# Edits to a nanobody against a mixed acidic and greasy strand surface on a cupin-fold isomerase

The site posed a mixed chemical problem. It is built mostly of strands, and it sets carboxylates and exposed backbone beside small greasy patches, so a binder has to answer charge, hydrogen bonding and hydrophobic contact within a small area. The target is mannose-6-phosphate isomerase from Hymenobacter, a member of the cupin superfamily; the sequence used may be only one of its domains. The binder is a nanobody. Structures and effects on affinity alike were computed, not measured at the bench.

Target sequence: MNVIRLEDKFAQFTDHWNPRVIGELNDQHIKIARVQGEFIWHNHAQEDELFMVVRGQLLIDFRDGTTAELNPGELLVVPRGTDHRPHCAAETWIMMIEPKSTVNTGDQTASERTRTQLEQI

Starting nanobody: EVQLVESGGGLVEAGGSLRLSCVASGLTSNNYAMAWFRQVPGQEREFVSHIYLRGGYTYYADSVKGRFTISRDNAKNAMYLQMNELKPDDTAVYYCAARVKTIVRISDPEDYDFWGQGTQVTVSS

In silico complex, binder last:
Amino acid sequence: MNVIRLEDKFAQFTDHWNPRVIGELNDQHIKIARVQGEFIWHNHAQEDELFMVVRGQLLIDFRDGTTAELNPGELLVVPRGTDHRPHCAAETWIMMIEPKSTVNTGDQTASERTRTQLEQI
Amino acid sequence: EVQLVESGGGLVEAGGSLRLSCVASGLTSNNYAMAWFRQVPGQEREFVSHIYLRGGYTYYADSVKGRFTISRDNAKNAMYLQMNELKPDDTAVYYCAARVKTIVRISDPEDYDFWGQGTQVTVSS
């Protein structure tokens, strides 16, 4: 086992919306991503999804018109089946914890943003 | 214990500028977000602008976008609204508001917990 230094892991890539696996916890991946702009509306029928902000600010829109604000050191678990859209104006560093079966675009099976094989770093 | 005090209102000619201030006491780093609303007598409070205290993101009503700029000074616990290119339709009482809720509709006055007393802005033609 090794201590994970998030800054060292984030330094290894610069692309957006393309998560990297940095570890595993039981049947879950620990993932990180750099993000900027808007992701697509989606949900995960079978998986809860944890978002945590390391740098920047992540906003998550929900279909009832509300928006969750996540700042550094804050996290939110989005329950399975909840339609949501992450977005941010400035580049934001996020960590996610979710089952290994989780596909980033969820119910959106034809999206060009879908990543079915993630780089492990 | 949160108290918000607005200042900087006044009378200005169309095309002019004003800078509103809101000085807060009792605000902490515990997830306050702040906003400006305005109200014309007999109408509902209208969203003007919002700023997240920690992330620095800013939002504007379409009617003021490009003319108004919201900012903050964390050292002074102050929020500002720079209002340029003022129009008669901008005439209103301007209120400073703050909230602790983290999943909200930012334009909904009912999602804000603390309010200032208001400062009058009057734009003459």

Numbering runs sequentially along each chain, without an antibody scheme. In the starting model, CDR2 of the binder supplied Tyr52, beside target Gln57, Leu59 and Glu69; Arg54, against Asn71 and in a salt bridge with Glu74; and Tyr57, near Gln57 and Ala89. CDR3 supplied Arg99, in a salt bridge with Glu69, then Thr102 and Val104, hydrogen-bonded backbone to backbone with Glu69 and Thr67. Between and beyond them, Ile103 sat against Phe62 and Ala68, and Arg105 reached Gly65 and the backbone of Asp64. This design was the first parent.

## p.Val104Leu

p.Val104Leu, compared with the parent, was predicted to reduce affinity for the target. Val104 lies in CDR3 of the binder, where its backbone paired with that of target Thr67. The leucine variant gave no reliable model of the complex, so its new contacts could not be read. The larger side chain may have fitted poorly beside the strand. The parent was kept.

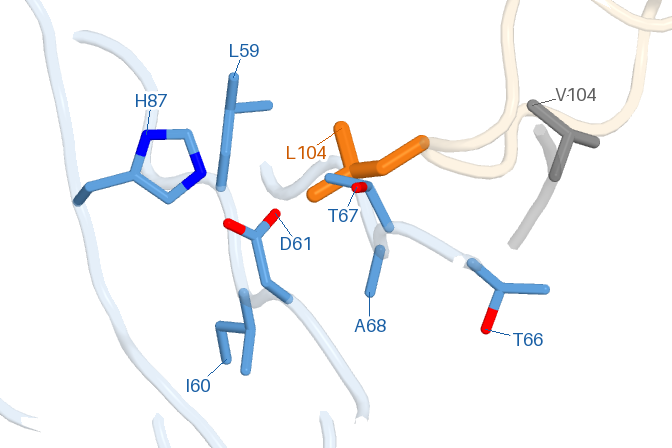
Close-up of p.Val104Leu laid onto the earlier design's pose, with the old side chain gray, the new one orange and target residues, including Thr66, Thr67 and Ala68, blue. Throughout, dashed lines are the polar contacts of just the one model drawn; only those that persist from model to model count as bonds in the text.

## p.Thr102Asp

Predicted effect on affinity, p.Thr102Asp: detrimental. Thr102, also in CDR3, shared a backbone-to-backbone hydrogen bond with target Glu69. With aspartate there, the modelled interface could not be placed with confidence. A likely reason is charge: the edit put a second carboxylate near that of Glu69. The starting design remained the parent.

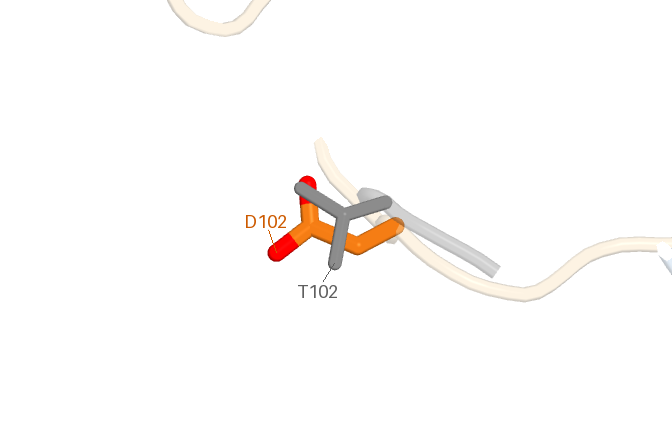
Close-up of p.Thr102Asp, with no target residue close enough to be drawn.

## p.Tyr52Ala

When p.Tyr52Ala was applied, contact with the target was predicted to weaken. Tyr52 of CDR2 had lain against target Gln57, Leu59 and Glu69. Alanine keeps almost none of that surface, which probably accounts for the loss, although the variant's own placement was too uncertain to show what replaced it. The edit was not carried forward.

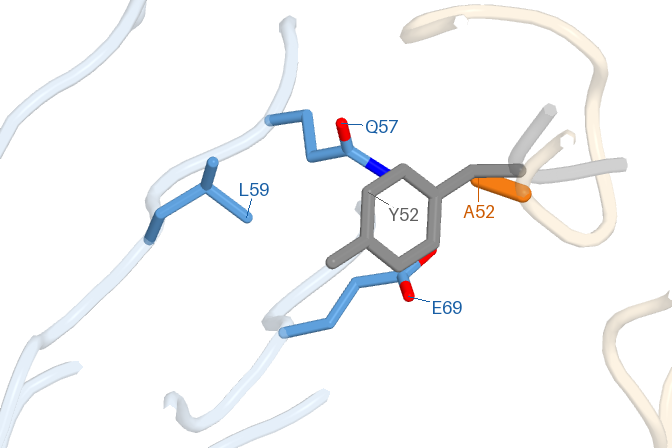
Close-up of p.Tyr52Ala, with target Gln57, Leu59 and Glu69.

## p.Tyr52Phe

p.Tyr52Phe, compared with the same parent, was predicted to reduce affinity for the target. This edit kept the aromatic ring beside Gln57, Leu59 and Glu69 and removed only the hydroxyl. No trustworthy pose came out of it. The ring alone therefore seemed not to be enough, perhaps because two of its three target neighbors are polar. Tyr52 stayed.

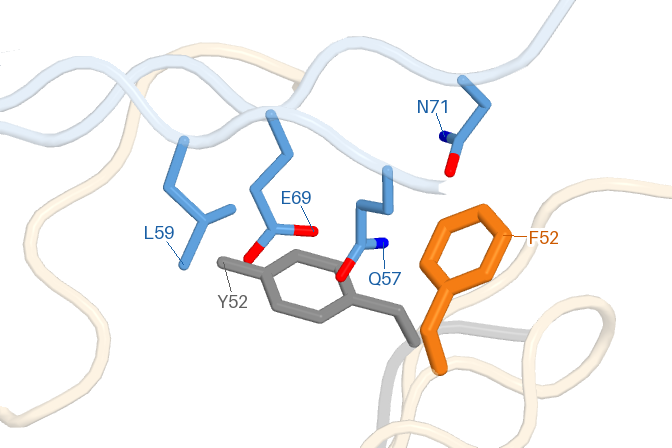
Close-up of p.Tyr52Phe, with target Gln57, Leu59, Glu69 and Asn71.

## p.Tyr59Ile

Predicted effect on affinity, p.Tyr59Ile: none expected. Tyr59, at the far end of CDR2, had only a marginal contact with target Leu59, and Ile59 kept no steady contact at all. The binder's Tyr57 also lost its contact with target Gln57. Since Tyr59 had contributed little, replacing it plausibly cost little. With no gain, the parent stood.

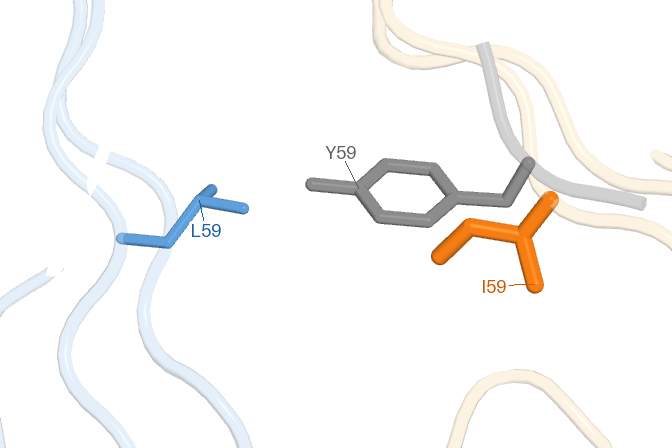
Close-up of p.Tyr59Ile, with target Leu59.

## p.Ile103Tyr

When p.Ile103Tyr was applied, contact with the target was predicted to weaken. Ile103 is the greasy residue of CDR3 that sat against target Phe62 and Ala68. Tyrosine is bulkier and carries a polar hydroxyl, which may suit that hydrophobic patch less well. The model of the variant was not firm enough to show where the ring went. Ile103 was retained.

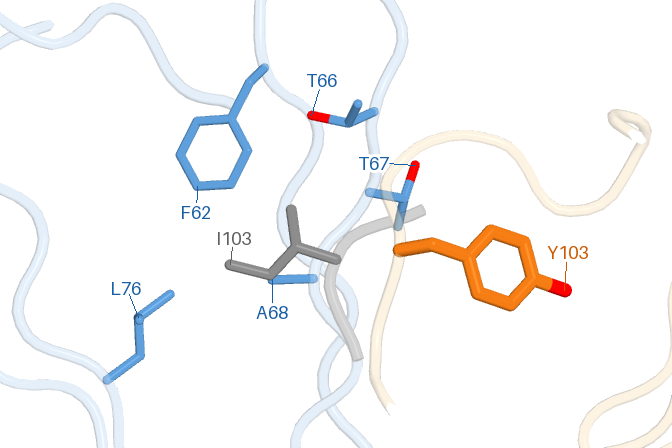
Close-up of p.Ile103Tyr laid onto the earlier design's pose, with target Phe62, Thr66, Thr67, Ala68 and Leu76.

## p.Tyr52Glu

p.Tyr52Glu, compared with the parent, was predicted to reduce affinity for the target. The edit replaced the tyrosine beside Gln57, Leu59 and Glu69 with an acid, and the complex was again not modelled with confidence. Repulsion between like charges, Glu52 on the binder and Glu69 on the target, is the simplest explanation. The parent was unchanged.

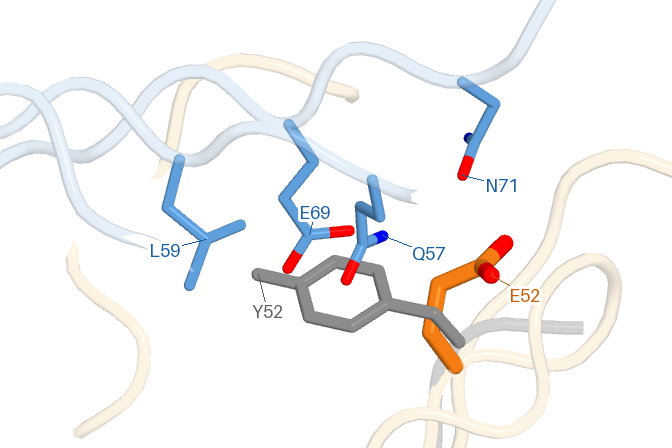
Close-up of p.Tyr52Glu, with target Gln57, Leu59, Glu69 and Asn71.

## p.Thr102Val

Predicted effect on affinity, p.Thr102Val: detrimental. Valine is close to threonine in size but lacks its hydroxyl, and the backbone pairing with target Glu69 could no longer be modelled reliably. Loss of polarity next to a charged residue may have contributed; the recorded contact was made by the backbone, so the side chain's part is uncertain. Thr102 was kept.

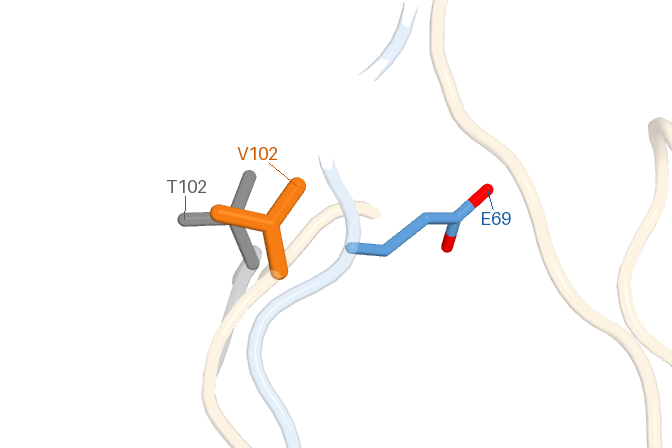
Close-up of p.Thr102Val, with target Glu69.

## p.Arg54Leu

When p.Arg54Leu was applied, contact with the target was predicted to persist essentially unchanged in strength, though its details moved. Arg54 of CDR2 had lain against target Asn71 and formed a salt bridge with Glu74. Leu54 kept the Asn71 contact, lost the salt bridge and gained a hydrogen bond from its backbone to Gln57. Elsewhere, the binder's Asn31 now hydrogen-bonded to Glu74, and Tyr57 moved from Gln57 to His87. These gains may have offset the lost charge pair. The parent was not replaced.

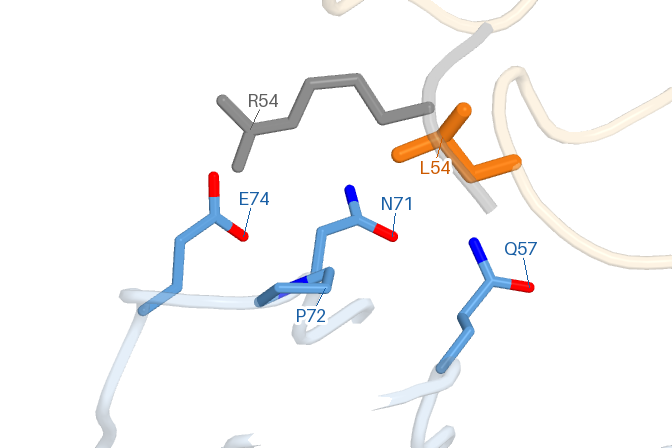
Close-up of p.Arg54Leu, with target Gln57, Asn71, Pro72 and Glu74.

## p.Tyr59Met + p.Arg105Lys

p.Tyr59Met + p.Arg105Lys, compared with the parent, was predicted to enhance affinity for the target. Met59 in CDR2 made only slight contact, with target Leu59 and Thr67. Lys105 in CDR3 reproduced what Arg105 had done, bonding to the backbone of Asp64 and resting on Gly65, as expected when one long basic side chain replaces another.

Other parts of the binder changed too. The Tyr32 side chain bonded to the backbone of Glu69, the Gly55 backbone bonded to Gln57, and Ile103 reached Leu76, while Arg99 lost its salt bridge with Glu69. The edits were made together, so neither can be credited alone. The double variant became the new parent.

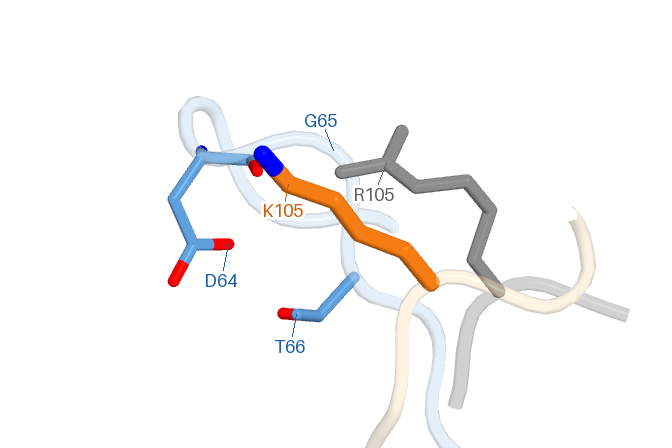
Close-up of p.Arg105Lys from the double variant, with target Asp64, Gly65 and Thr66.

## p.Tyr52Arg

Predicted effect on affinity, p.Tyr52Arg: beneficial. In this parent, Tyr52 lay against target Leu59 and Glu69. Arg52 kept to Glu69 and formed salt bridges with both Glu69 and Glu74, a natural match of positive charge to two acids.

The binder's pose also shifted. His50 gained a hydrogen bond to Glu69, and Tyr57 settled against Asn71 and Pro72. In exchange, the Tyr32 and Gly55 hydrogen bonds disappeared, as did Arg54's salt bridge with Glu74. The edit was carried forward into a new parent.

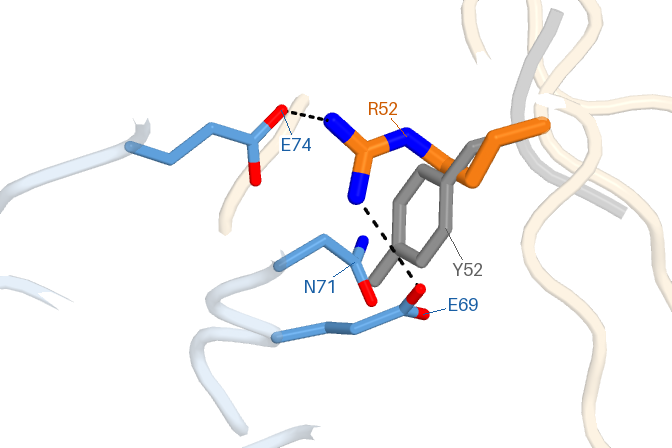
Close-up of p.Tyr52Arg, with the old binder laid onto the new pose and target Glu69, Asn71 and Glu74 drawn.

## p.Tyr57Arg

When p.Tyr57Arg was applied, contact with the target was predicted to hold at about the same strength. Tyr57 of CDR2 had rested on target Asn71 and Pro72; Arg57 made only light contact with Gln57, Leu59 and Glu69. His50 lost its hydrogen bond to Glu69, and Met59 lost its contacts with Leu59 and Glu69. The contacts listed do not explain why so many losses left the prediction level. Tyr57 stayed in the parent.

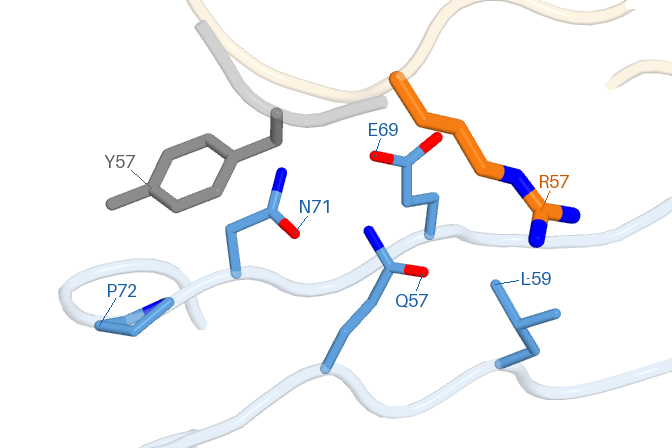
Close-up of p.Tyr57Arg, with target Gln57, Leu59, Glu69, Asn71 and Pro72.

## p.Val100Phe

p.Val100Phe, compared with the parent, was predicted to enhance affinity for the target. Val100 is in CDR3 but had no steady contact with the target, and Phe100 had none either. The contacts therefore offer no explanation; an effect within the binder's own loop is possible but was not shown. The variant became the parent.

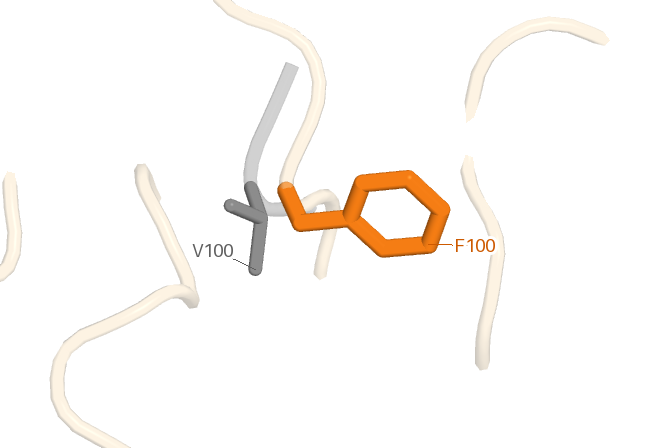
Close-up of p.Val100Phe, with no target residue close enough to be drawn.

## p.Val104Tyr

Predicted effect on affinity, p.Val104Tyr: strongly detrimental. Val104 still paired through its backbone with target Thr67. With tyrosine in its place, no dependable pose was obtained. As with leucine earlier, the added bulk is the likeliest problem, and tyrosine adds more of it. Val104 was retained.

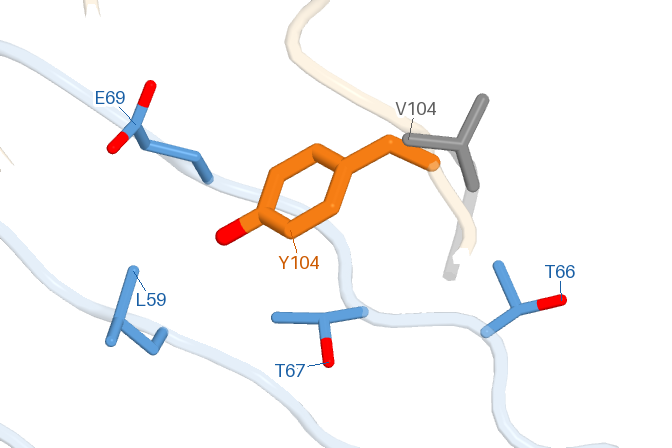
Close-up of p.Val104Tyr, with target Leu59, Thr66, Thr67 and Glu69.

## p.Met59Tyr + p.Lys105Pro

When p.Met59Tyr + p.Lys105Pro was applied, contact with the target was predicted to weaken greatly. Met59 had lain against target Leu59 and Glu69, and Lys105 against Gly65 and Thr66. Neither replacement could be placed with confidence. Proline removes the long basic side chain at 105, which may have mattered, but the paired edits do not show which did the harm. The parent was kept.

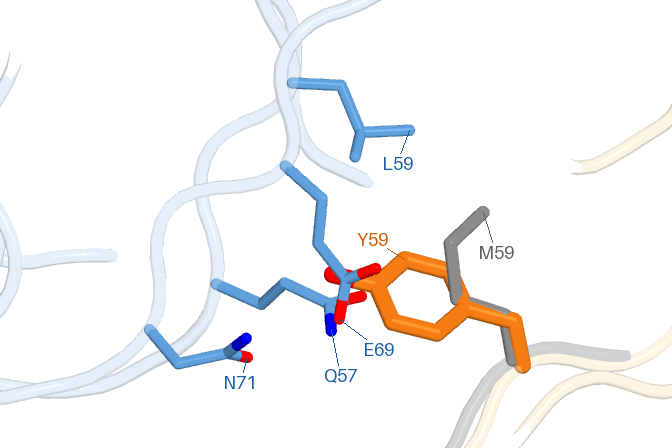
Close-up of p.Met59Tyr from the double variant, laid onto the earlier design's pose, with target Gln57, Leu59, Glu69 and Asn71.

## The final design

The best design was the p.Val100Phe variant, which also carried p.Tyr59Met, p.Arg105Lys and p.Tyr52Arg. Its predicted affinity was far better than that of the starting nanobody, though its modelled interface earned only moderate confidence.

Final nanobody: EVQLVESGGGLVEAGGSLRLSCVASGLTSNNYAMAWFRQVPGQEREFVSHIRLRGGYTMYADSVKGRFTISRDNAKNAMYLQMNELKPDDTAVYYCAARFKTIVKISDPEDYDFWGQGTQVTVSS

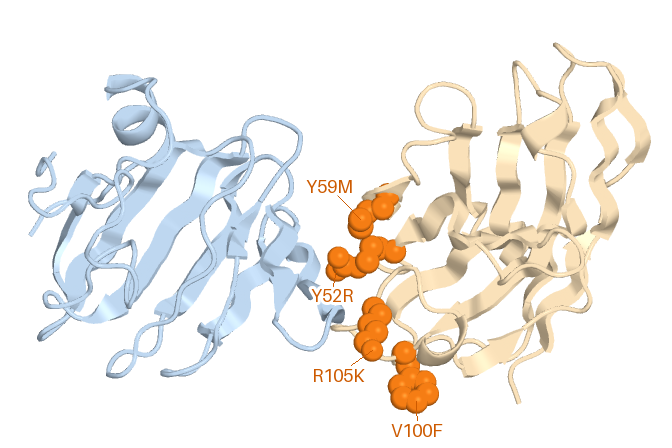
The whole final complex, with the target pale blue, the binder pale orange and the side chains that differ from the start shown as orange spheres.

## What this target wants from a binder

The predictions favor a basic side chain at binder position 52, facing target Glu69 and Glu74. Arginine improved on tyrosine there, whereas alanine, phenylalanine and glutamate, all tried in the earlier parent, did worse. An acid near Glu69 is best avoided, at 52 and at 102 alike. Position 102 favored threonine over both aspartate and valine.

In CDR3, position 103 favored isoleucine over tyrosine against the greasy patch of Phe62, Ala68 and Leu76. Position 104 favored compact valine beside Thr67, with leucine worse and tyrosine much worse.

Other positions carry more doubt. Lysine or arginine at 105 both reached the Gly65 region, and methionine at 59 touched Leu59 and Glu69 in the final model, but the edits there that changed the prediction came in pairs. Position 54 tolerated leucine, and 57 tolerated arginine, each in the parent where it was tested. Phenylalanine at 100 was favored without any visible contact to explain it, a reminder that an interface model does not account for every predicted gain.